The target is the UPF0437 protein of the nifX-nifW intergenic region, from Frankia alni.

Target sequence: MTPEPPAPDTASRDAENLDAAAAQQRLRKLHSKATRLKLDLHDLAEDLPIGWEGLLDVARRTYDAYAEIALLEGLAEKETSR

Starting antibody Fv, numbered sequentially along each chain: VH: QVQLVQSGAEVKKPGSSVKVSCKASGYTVITLSSSWVRQAPGQGLEYLGIIRISYGYTNYNEKFKGRVTITADKSTSTAYMELSSLRSEDTAVYYCARKVYDLSGDFSSSLVWGQGTMVTVSS VL: DVVMTQSPLSLPVTLGQPASISCRSSQSLVRIDGINLLYWFQQRPGQSPRRLIYKVSNRDSGVPDRFSGSGSGTDFTLKISRVEAEDVGVYYCMQGYTGPYTFGQGTKLEIK

Backbone model:
């Protein structure tokens, strides 16, 4: 069972409506960051057992990036289907 | 294409410290890890340690653990190796090497090396 | 530390002939997933080292196919099927299984 993405922060509802272009730019930047984190995770796995002490931190950062992507893509799809 | 450029040769007195830099430059820089290896004149290769640049995690050869410090500056794509309490047997060429991934599609990796930095320790 | 022992330490070879370098580790290099963490490096005269082979038998990008690696556990071999003039240099094996990474003493390949 995969973890659920974090719920959106309610404080940003008004910003969502006015900044659709900014949200798309943030999503593009986040995909770029997530690709970088994926490579870091891959490289760590290649060197194991050396470096195992950092594995959970590397995995957490990767998870957080993809969780935010899923949240933003879900919000964008909801907006478009209206 | 990635190139690693190291700082210039140094002459040091026993008991002092040296800090060697290793800057990555070129086409695309995905800096994953930076390793450091040395070679005394006429001798083989000796591993010093590694840093995972994005995270700052280090692993050192225990022979040097009290004397070697490896750091990195992500904003300048530069890694550093500092060796303290220098002795004459630390005279060597110091090399950095980095694992680099090509982001253009197939994620193939390569190991790229700096040109080496001669450190001479003499009284 | 894991001790890596190479033989021979000096290897004179006639151009066009094969060369073979042995590397032995003081303990097994097999990771639990079956992968042997053994690497081969080349250092040409006056140059930085370069990696030739990773994880026993995988050639790095740009390494000619006349270079091949084999072995498992504690015994490993680098072979050059037909030695060329550019192959002159020192060859090192390295283990990546247990920190610190350790190298063999080197094998100096020369054209006789």
């Amino acid at each position: 069972m995969t973890p659920e993405p974090p719920a959106p922060d309610t404080a940003s509802r008004d910003a969502e409506n006015l900044d659709a272009a900014a949200a798309q730019q943030r999503l593009r930047k986040l995909h770029s960051k997530a690709t970088r984190l994926k490579l870091d995770l891959h490289d760590l796995a290649e060197d194991l057992p050396i470096g195992w002490e950092g594995l959970l931190d590397v995995a957490r950062r990767t998870y957080d990036a993809y969780a935010e992507i899923a949240l933003l893509e879900g919000l964008a799809e909801k907006e478009t289907s209206r | 294409q990635v190139q690693l450029v190291q700082s210039g040769a140094e002459v040091k007195k026993p008991g002092s410290s040296v800090k060697v830099s290793c800057k990555a430059s070129g086409y695309t820089v995905i800096t994953l890890s930076s390793s450091w290896v040395r070679q005394a004149p006429g001798q083989g290769l000796e591993y010093l340690g590694i840093i995972r640049i994005s995270y700052g995690y280090t692993n050192y050869n225990e022979k040097f653990k009290g004397r070697v410090t490896i750091t990195a500056d992500k904003s300048t794509s530069t890694a550093y190796m500092e060796l303290s309490s220098l002795r004459s047997e630390d005279t060597a060429v110091y090399y950095c090497a980095r694992k680099v991934y090509d982001l253009s599609g197939d994620f193939s990796s390569s190991l790229v090396w700096g040109q080496g930095t001669m450190v001479t320790v003499s009284s | 530390d894991v001790v890596m022992t190479q033989s021979p330490l000096s290897l004179p070879v006639t151009l066009g002939q094969p060369a073979s370098i042995s590397c032995r580790s003081s303990q097994s290099l097999v990771r639990i997933d079956g992968i042997n963490l053994l690497y081969w490096f080349q250092q040409r005269p006056g140059q930085s080292p370069r990696r030739l082979i990773y994880k026993v038998s995988n050639r790095d990008s740009g390494v000619p196919d006349r270079f091949s690696g084999s072995g498992s556990g504690t015994d490993f071999t680098l072979k050059i099927s037909r030695v060329e003039a550019e192959d002159v240099g020192v060859y090192y094996c390295m283990q990546g299984y247990t920190g610190p990474y350790t190298f063999g003493q080197g094998t100096k390949l020369e054209i006789k």

All structures and binding outcomes here are computed predictions, not measurements.

Q: What does VH K99G, in CDR-H3, do to the starting design?

A: It ranks worse, so the starting design remains the template, the best design so far. VH K99 forms salt bridges with target D43 and D47, and glycine has no side chain to pair with them. That probably explains the result, though the variant cannot be placed reliably on the target.

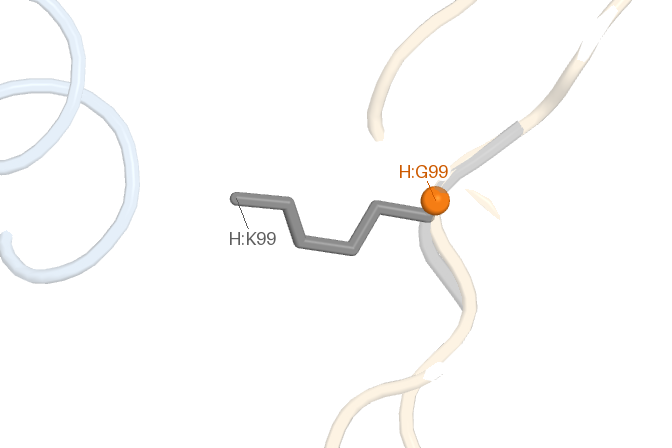
VH K99G, with the old binder overlaid on the new pose; old side chains are gray, new ones orange and target residues blue, though none is near enough to appear here. The close-ups each come from a single predicted structure, whose polar contacts are dashed; the discussion ignores those that don't recur across predictions.

Q: Does VL K55R, in CDR-L2, make a difference?

A: It probably ranks worse and is not kept. The lysine makes a salt bridge with target E46. Arginine preserves the positive charge, but the modelled pose is too uncertain to show what it does.

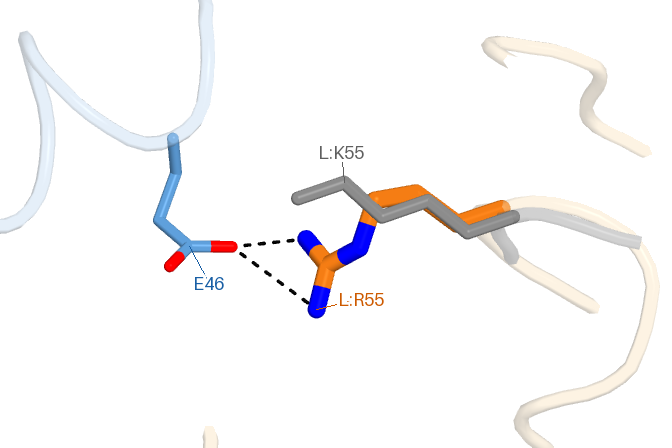
VL K55R beside target E46.

Q: How does VH Y55T, in CDR-H2, fare?

A: It is predicted to boost binding, and this variant becomes the template. Tyrosine hydrogen-bonds to target D40 and lies against V58 and R61, whereas threonine rests on target D57. VH R52 gains a salt bridge to target D40 and VH S54 a backbone hydrogen bond with target R61, while VH Y57 lets go of target D57. The smaller side chain may let its neighbours settle more favorably against the helices.

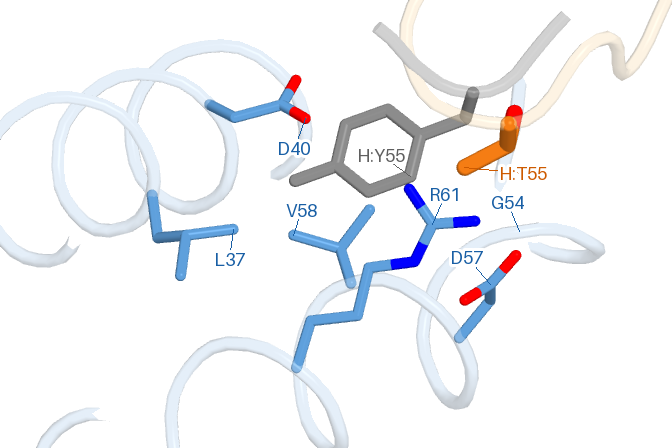
VH Y55T among target L37, D40, G54, D57, V58 and R61.

Q: What about the adjacent mutation, VH S54H?

A: It is expected to hurt badly, so serine stays. VH S54 hydrogen-bonds with target D40 and, through backbone, R61. The variant has no dependable pose, but a histidine ring may be too bulky for a spot that suits a small hydroxyl.

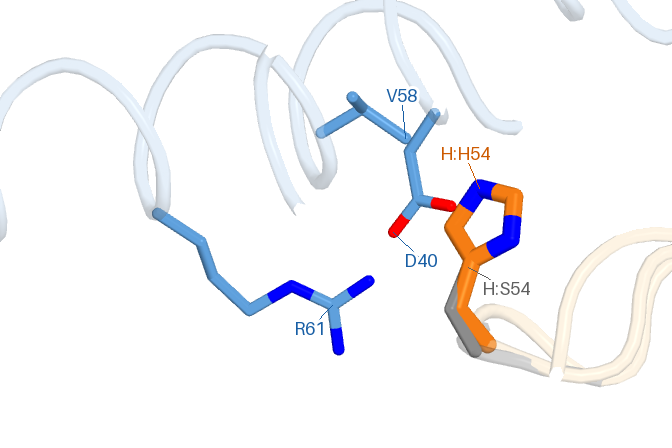
VH S54H with target D40, V58 and R61.

Q: What follows from VH I30Q, in CDR-H1?

A: The ranking is about the same, and the template stands. Both side chains lie against target R36, suggesting that this contact does not need a hydrophobic residue.

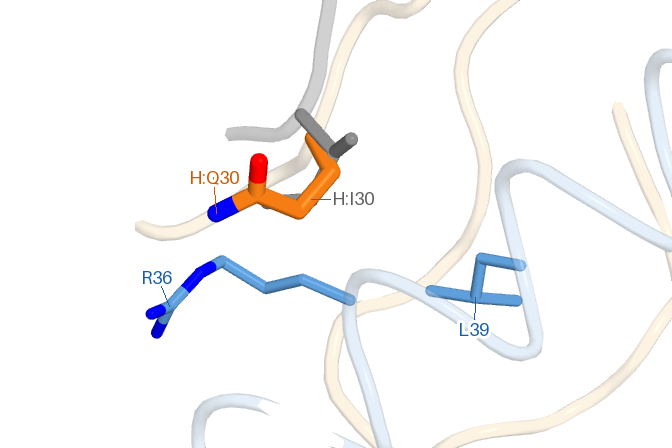
VH I30Q near target R36 and L39.

Q: What happens when VH R52I in CDR-H2 is combined with VH K99H in CDR-H3?

A: The pair is predicted to destabilize the complex greatly and is dropped. In the template, VH R52 forms salt bridges with target D40, D43 and D47, and VH K99 with target D43 and D47. Isoleucine and a mostly neutral histidine would probably leave this acidic patch without charged partners. No reliable pose emerges, and the mutations' separate effects are unknown.

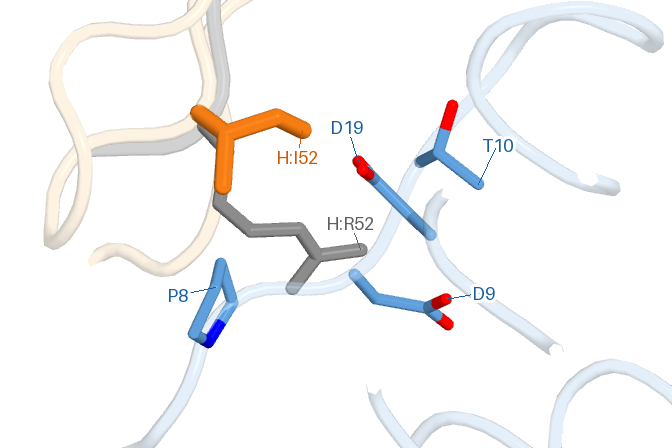
VH R52I, with the old binder overlaid on the new pose and target P8, D9, T10 and D19 drawn.

Q: How do VH Y57W in CDR-H2 and VL L37Q in CDR-L1 perform together?

A: They rank better, and both enter the template. The tyrosine touches target E53, while the broader tryptophan covers G51, E53 and G54, where glycines can let a flat ring approach the backbone. The leucine only grazes target L48 and P49, while glutamine's amide hydrogen-bonds to the backbone of target E46 and L48. Either mutation or both could account for the gain, which comes even though VH R52 loses its salt bridge to target D47.

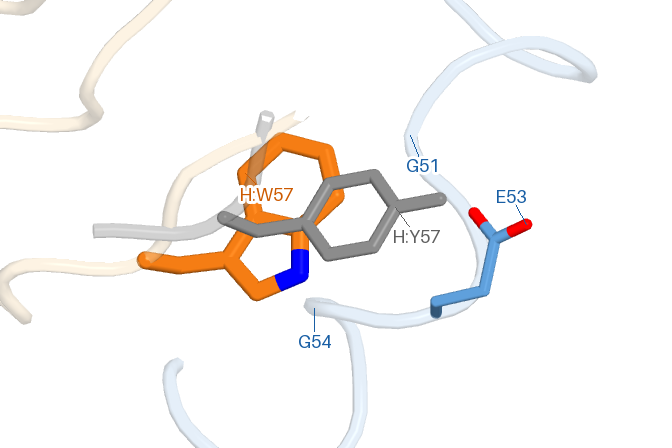
VH Y57W with target G51, E53 and G54.

Q: Does VL I35T, in CDR-L1, matter?

A: It is predicted to diminish binding and is left out. Neither residue touches the target consistently. Some VH contacts change, including lost packing against target L39, but they offer no clear explanation.

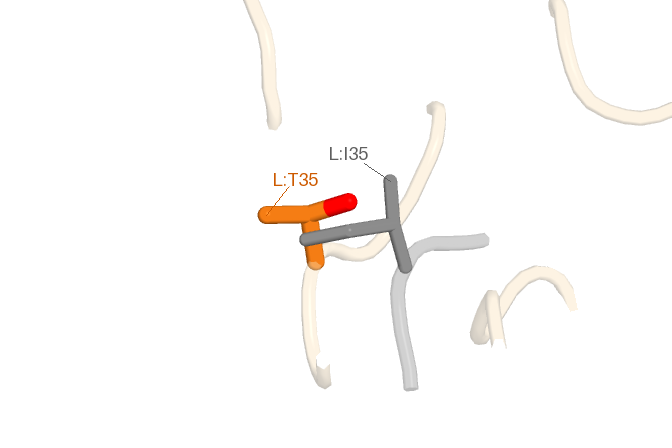
VL I35T, with no target residue near enough to draw.

Q: What is the effect of VH L32Y, in CDR-H1?

A: The variant ranks far worse, so leucine remains. Both residues sit against target L39, D40 and D43, and tyrosine adds a hydrogen bond to the backbone of target R36. However, VH I30 loses contact with target L39 and VH T55 with target D57, while VH R52 rearranges its bonds. Accommodating the ring may cost more than its new bond returns.

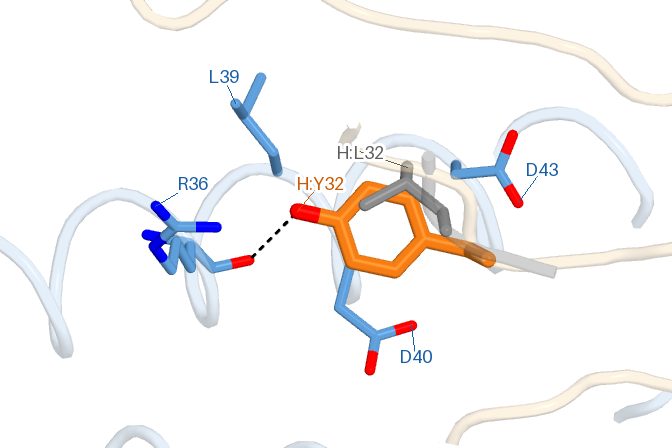
VH L32Y among target R36, L39, D40 and D43.

Q: And VH S33T, one position along?

A: It is expected to help slightly and joins the template. Serine has no consistent contact, and threonine just brushes target D43, while VH Y101 loses its contacts with target H42 and D43. The added methyl group might steady the loop, but the contacts do not explain the gain.

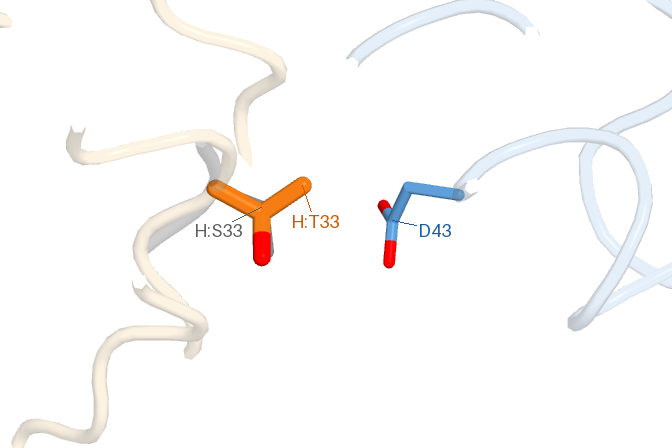
VH S33T beside target D43.

Q: What does VL R31K, in CDR-L1, change?

A: It is predicted to diminish binding sharply and is discarded. Arginine hydrogen-bonds to the backbone of target A45, E46 and L48, at the end of a helix. Lysine reaches the backbone of target D47 and L48 instead, and VL Q37 loses its hydrogen bonds to the target. Charge alone seems insufficient: arginine's broad guanidinium group can span carbonyls in a way that lysine's amine cannot.

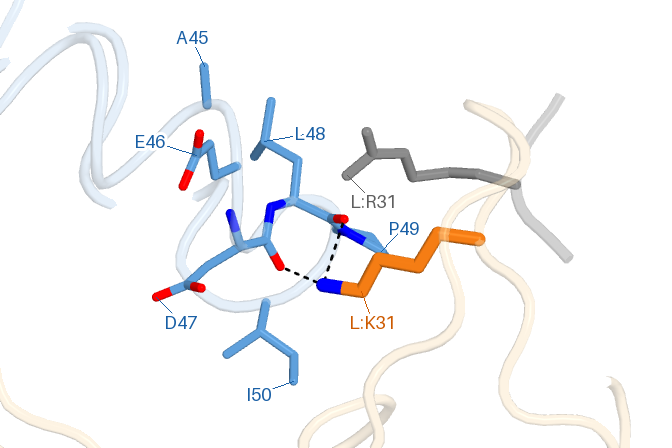
VL R31K with target A45, E46, D47, L48, P49 and I50.

Q: How does VH V29F, in CDR-H1, compare with the template?

A: It ranks about level and is not adopted. Neither valine nor phenylalanine makes lasting contact with the target, so the extra bulk appears to add nothing.

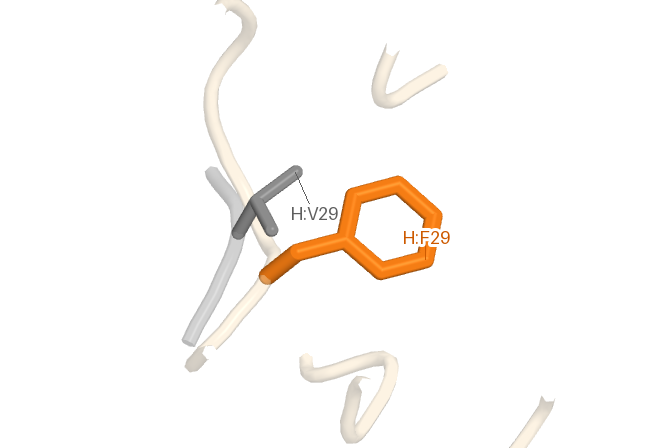
VH V29F, with no target residue within drawing range.

Q: What if VH I30K puts a positive charge in that loop?

A: Predicted binding hardly moves, and the template keeps isoleucine. Its packing against target R36 and L39 disappears with lysine, while VH Y101 regains contact with target H42 and D43. Together with the glutamine variant, this suggests a tolerant position.

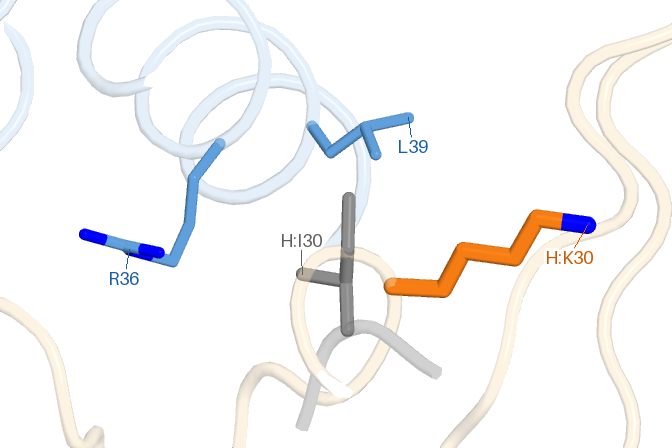
VH I30K near target R36 and L39.

Q: Where does VH L32W, also in CDR-H1, rank?

A: It ranks slightly worse, leaving the template unchanged. Tryptophan leans on target R36 and D40 but gives up leucine's contacts with target L39 and D43. Leucine seems to fit better than either aromatic residue, though size alone cannot be the reason, since the larger tryptophan costs less than tyrosine.

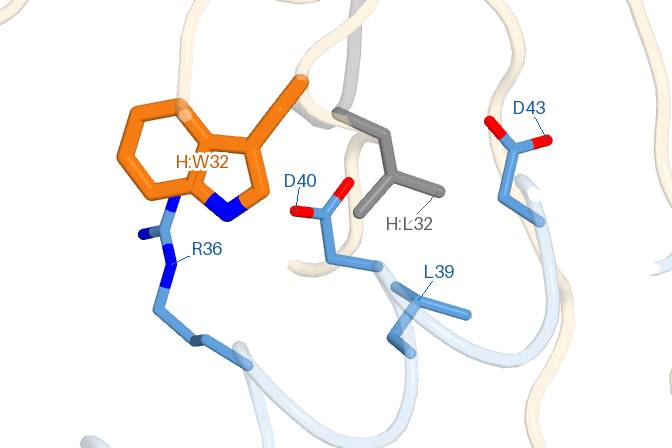
VH L32W among target R36, L39, D40 and D43.

Q: What comes of VL G99R, in CDR-L3?

A: It is expected to hurt and is set aside. Glycine scarcely reaches target I50, whereas arginine packs against it and forms a salt bridge with target E53. Elsewhere, some VH packing on target L39, D40 and V58 is lost, and VH K74 comes near the like-charged target R61. These changes may outweigh the local gain.

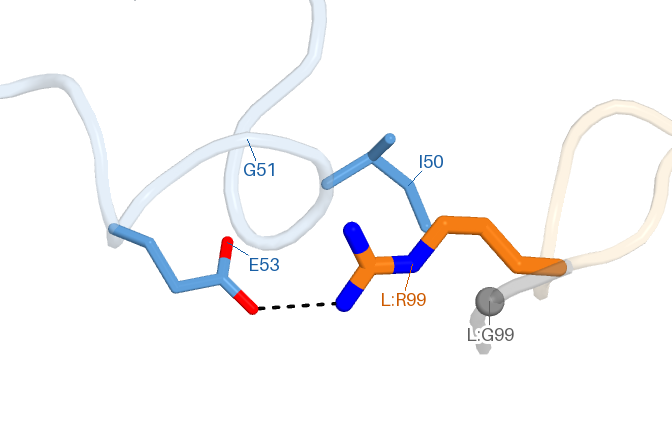
VL G99R with target I50, G51 and E53.

Q: What happens when VH T55Y restores the original CDR-H2 residue?

A: It is predicted to destabilize the complex severely, so threonine stays. Tyrosine hydrogen-bonds to target D40 again and touches V58, but lacks threonine's packing on target D57 and R61. The pose shifts, and VH S54 loses its hydrogen bond to target D40. As in the earlier comparison, the smaller residue seems to seat this loop better.

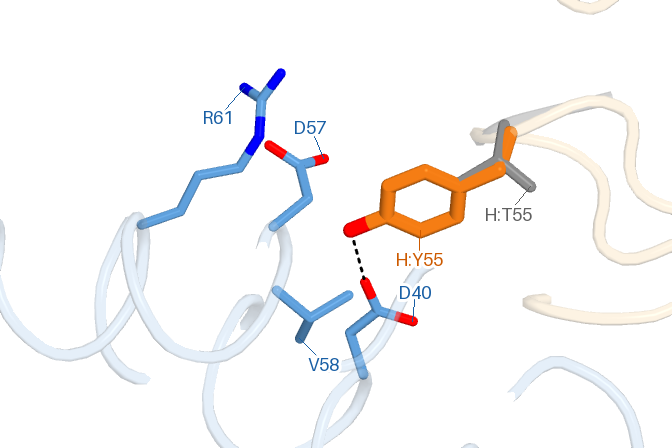
VH T55Y, with the old binder overlaid on the new pose and target D40, D57, V58 and R61 drawn.

Q: How does VL K55R, in CDR-L2, behave on the current template?

A: It is expected neither to help nor to hurt, and lysine is retained. Arginine keeps the salt bridge with target E46 but lacks lysine's hydrogen bond to that residue's backbone. On neither template does it offer a predicted advantage.

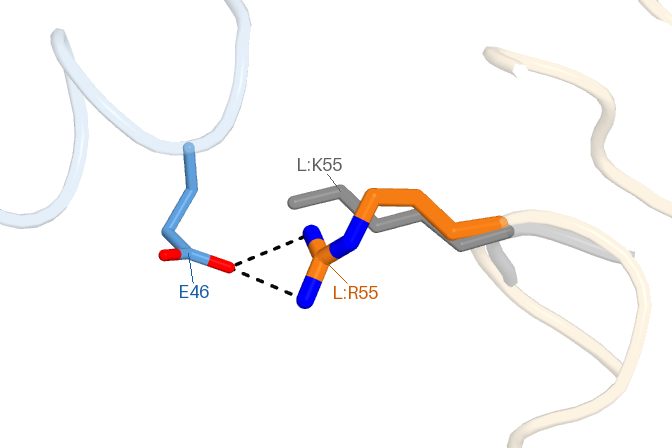
VL K55R next to target E46.

The best design overall carries VH S33T, Y55T and Y57W with VL L37Q. It ranks far better than the start, and its interface is predicted with moderate confidence.

Final design: VH: QVQLVQSGAEVKKPGSSVKVSCKASGYTVITLTSSWVRQAPGQGLEYLGIIRISTGWTNYNEKFKGRVTITADKSTSTAYMELSSLRSEDTAVYYCARKVYDLSGDFSSSLVWGQGTMVTVSS VL: DVVMTQSPLSLPVTLGQPASISCRSSQSLVRIDGINQLYWFQQRPGQSPRRLIYKVSNRDSGVPDRFSGSGSGTDFTLKISRVEAEDVGVYYCMQGYTGPYTFGQGTKLEIK

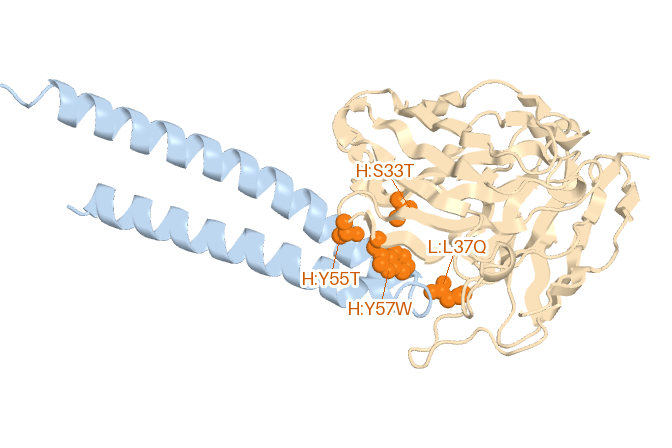
The whole final complex, with the target pale blue, the binder pale orange and side chains that differ from the start as orange spheres.

Against this target, the predictions favor positive side chains facing its acidic helix: VH R52 and K99 at target D40, D43 and D47, and VL K55 at target E46. Where that helix ends, they favor hydrogen-bond donors to the backbone, particularly arginine at VL 31. Glutamine at VL 37 serves the same region, and tryptophan at VH 57 covers target G51, E53 and G54, although their benefit is seen only as a pair.

Small hydroxyl side chains are preferred at VH 54 and 55, near target D40, D57, V58 and R61. Leucine suits VH 32, against target L39, D40 and D43, and threonine has a slight edge at VH 33. VH 29 and 30 tolerate the substitutions tried.

The predictions argue against stripping the central positive charges, placing rings at VH 32, 54 or 55, or using lysine at VL 31, threonine at VL 35 or arginine at VL 99. A new hydrogen bond or salt bridge is not necessarily expected to help when other contacts are lost along with it.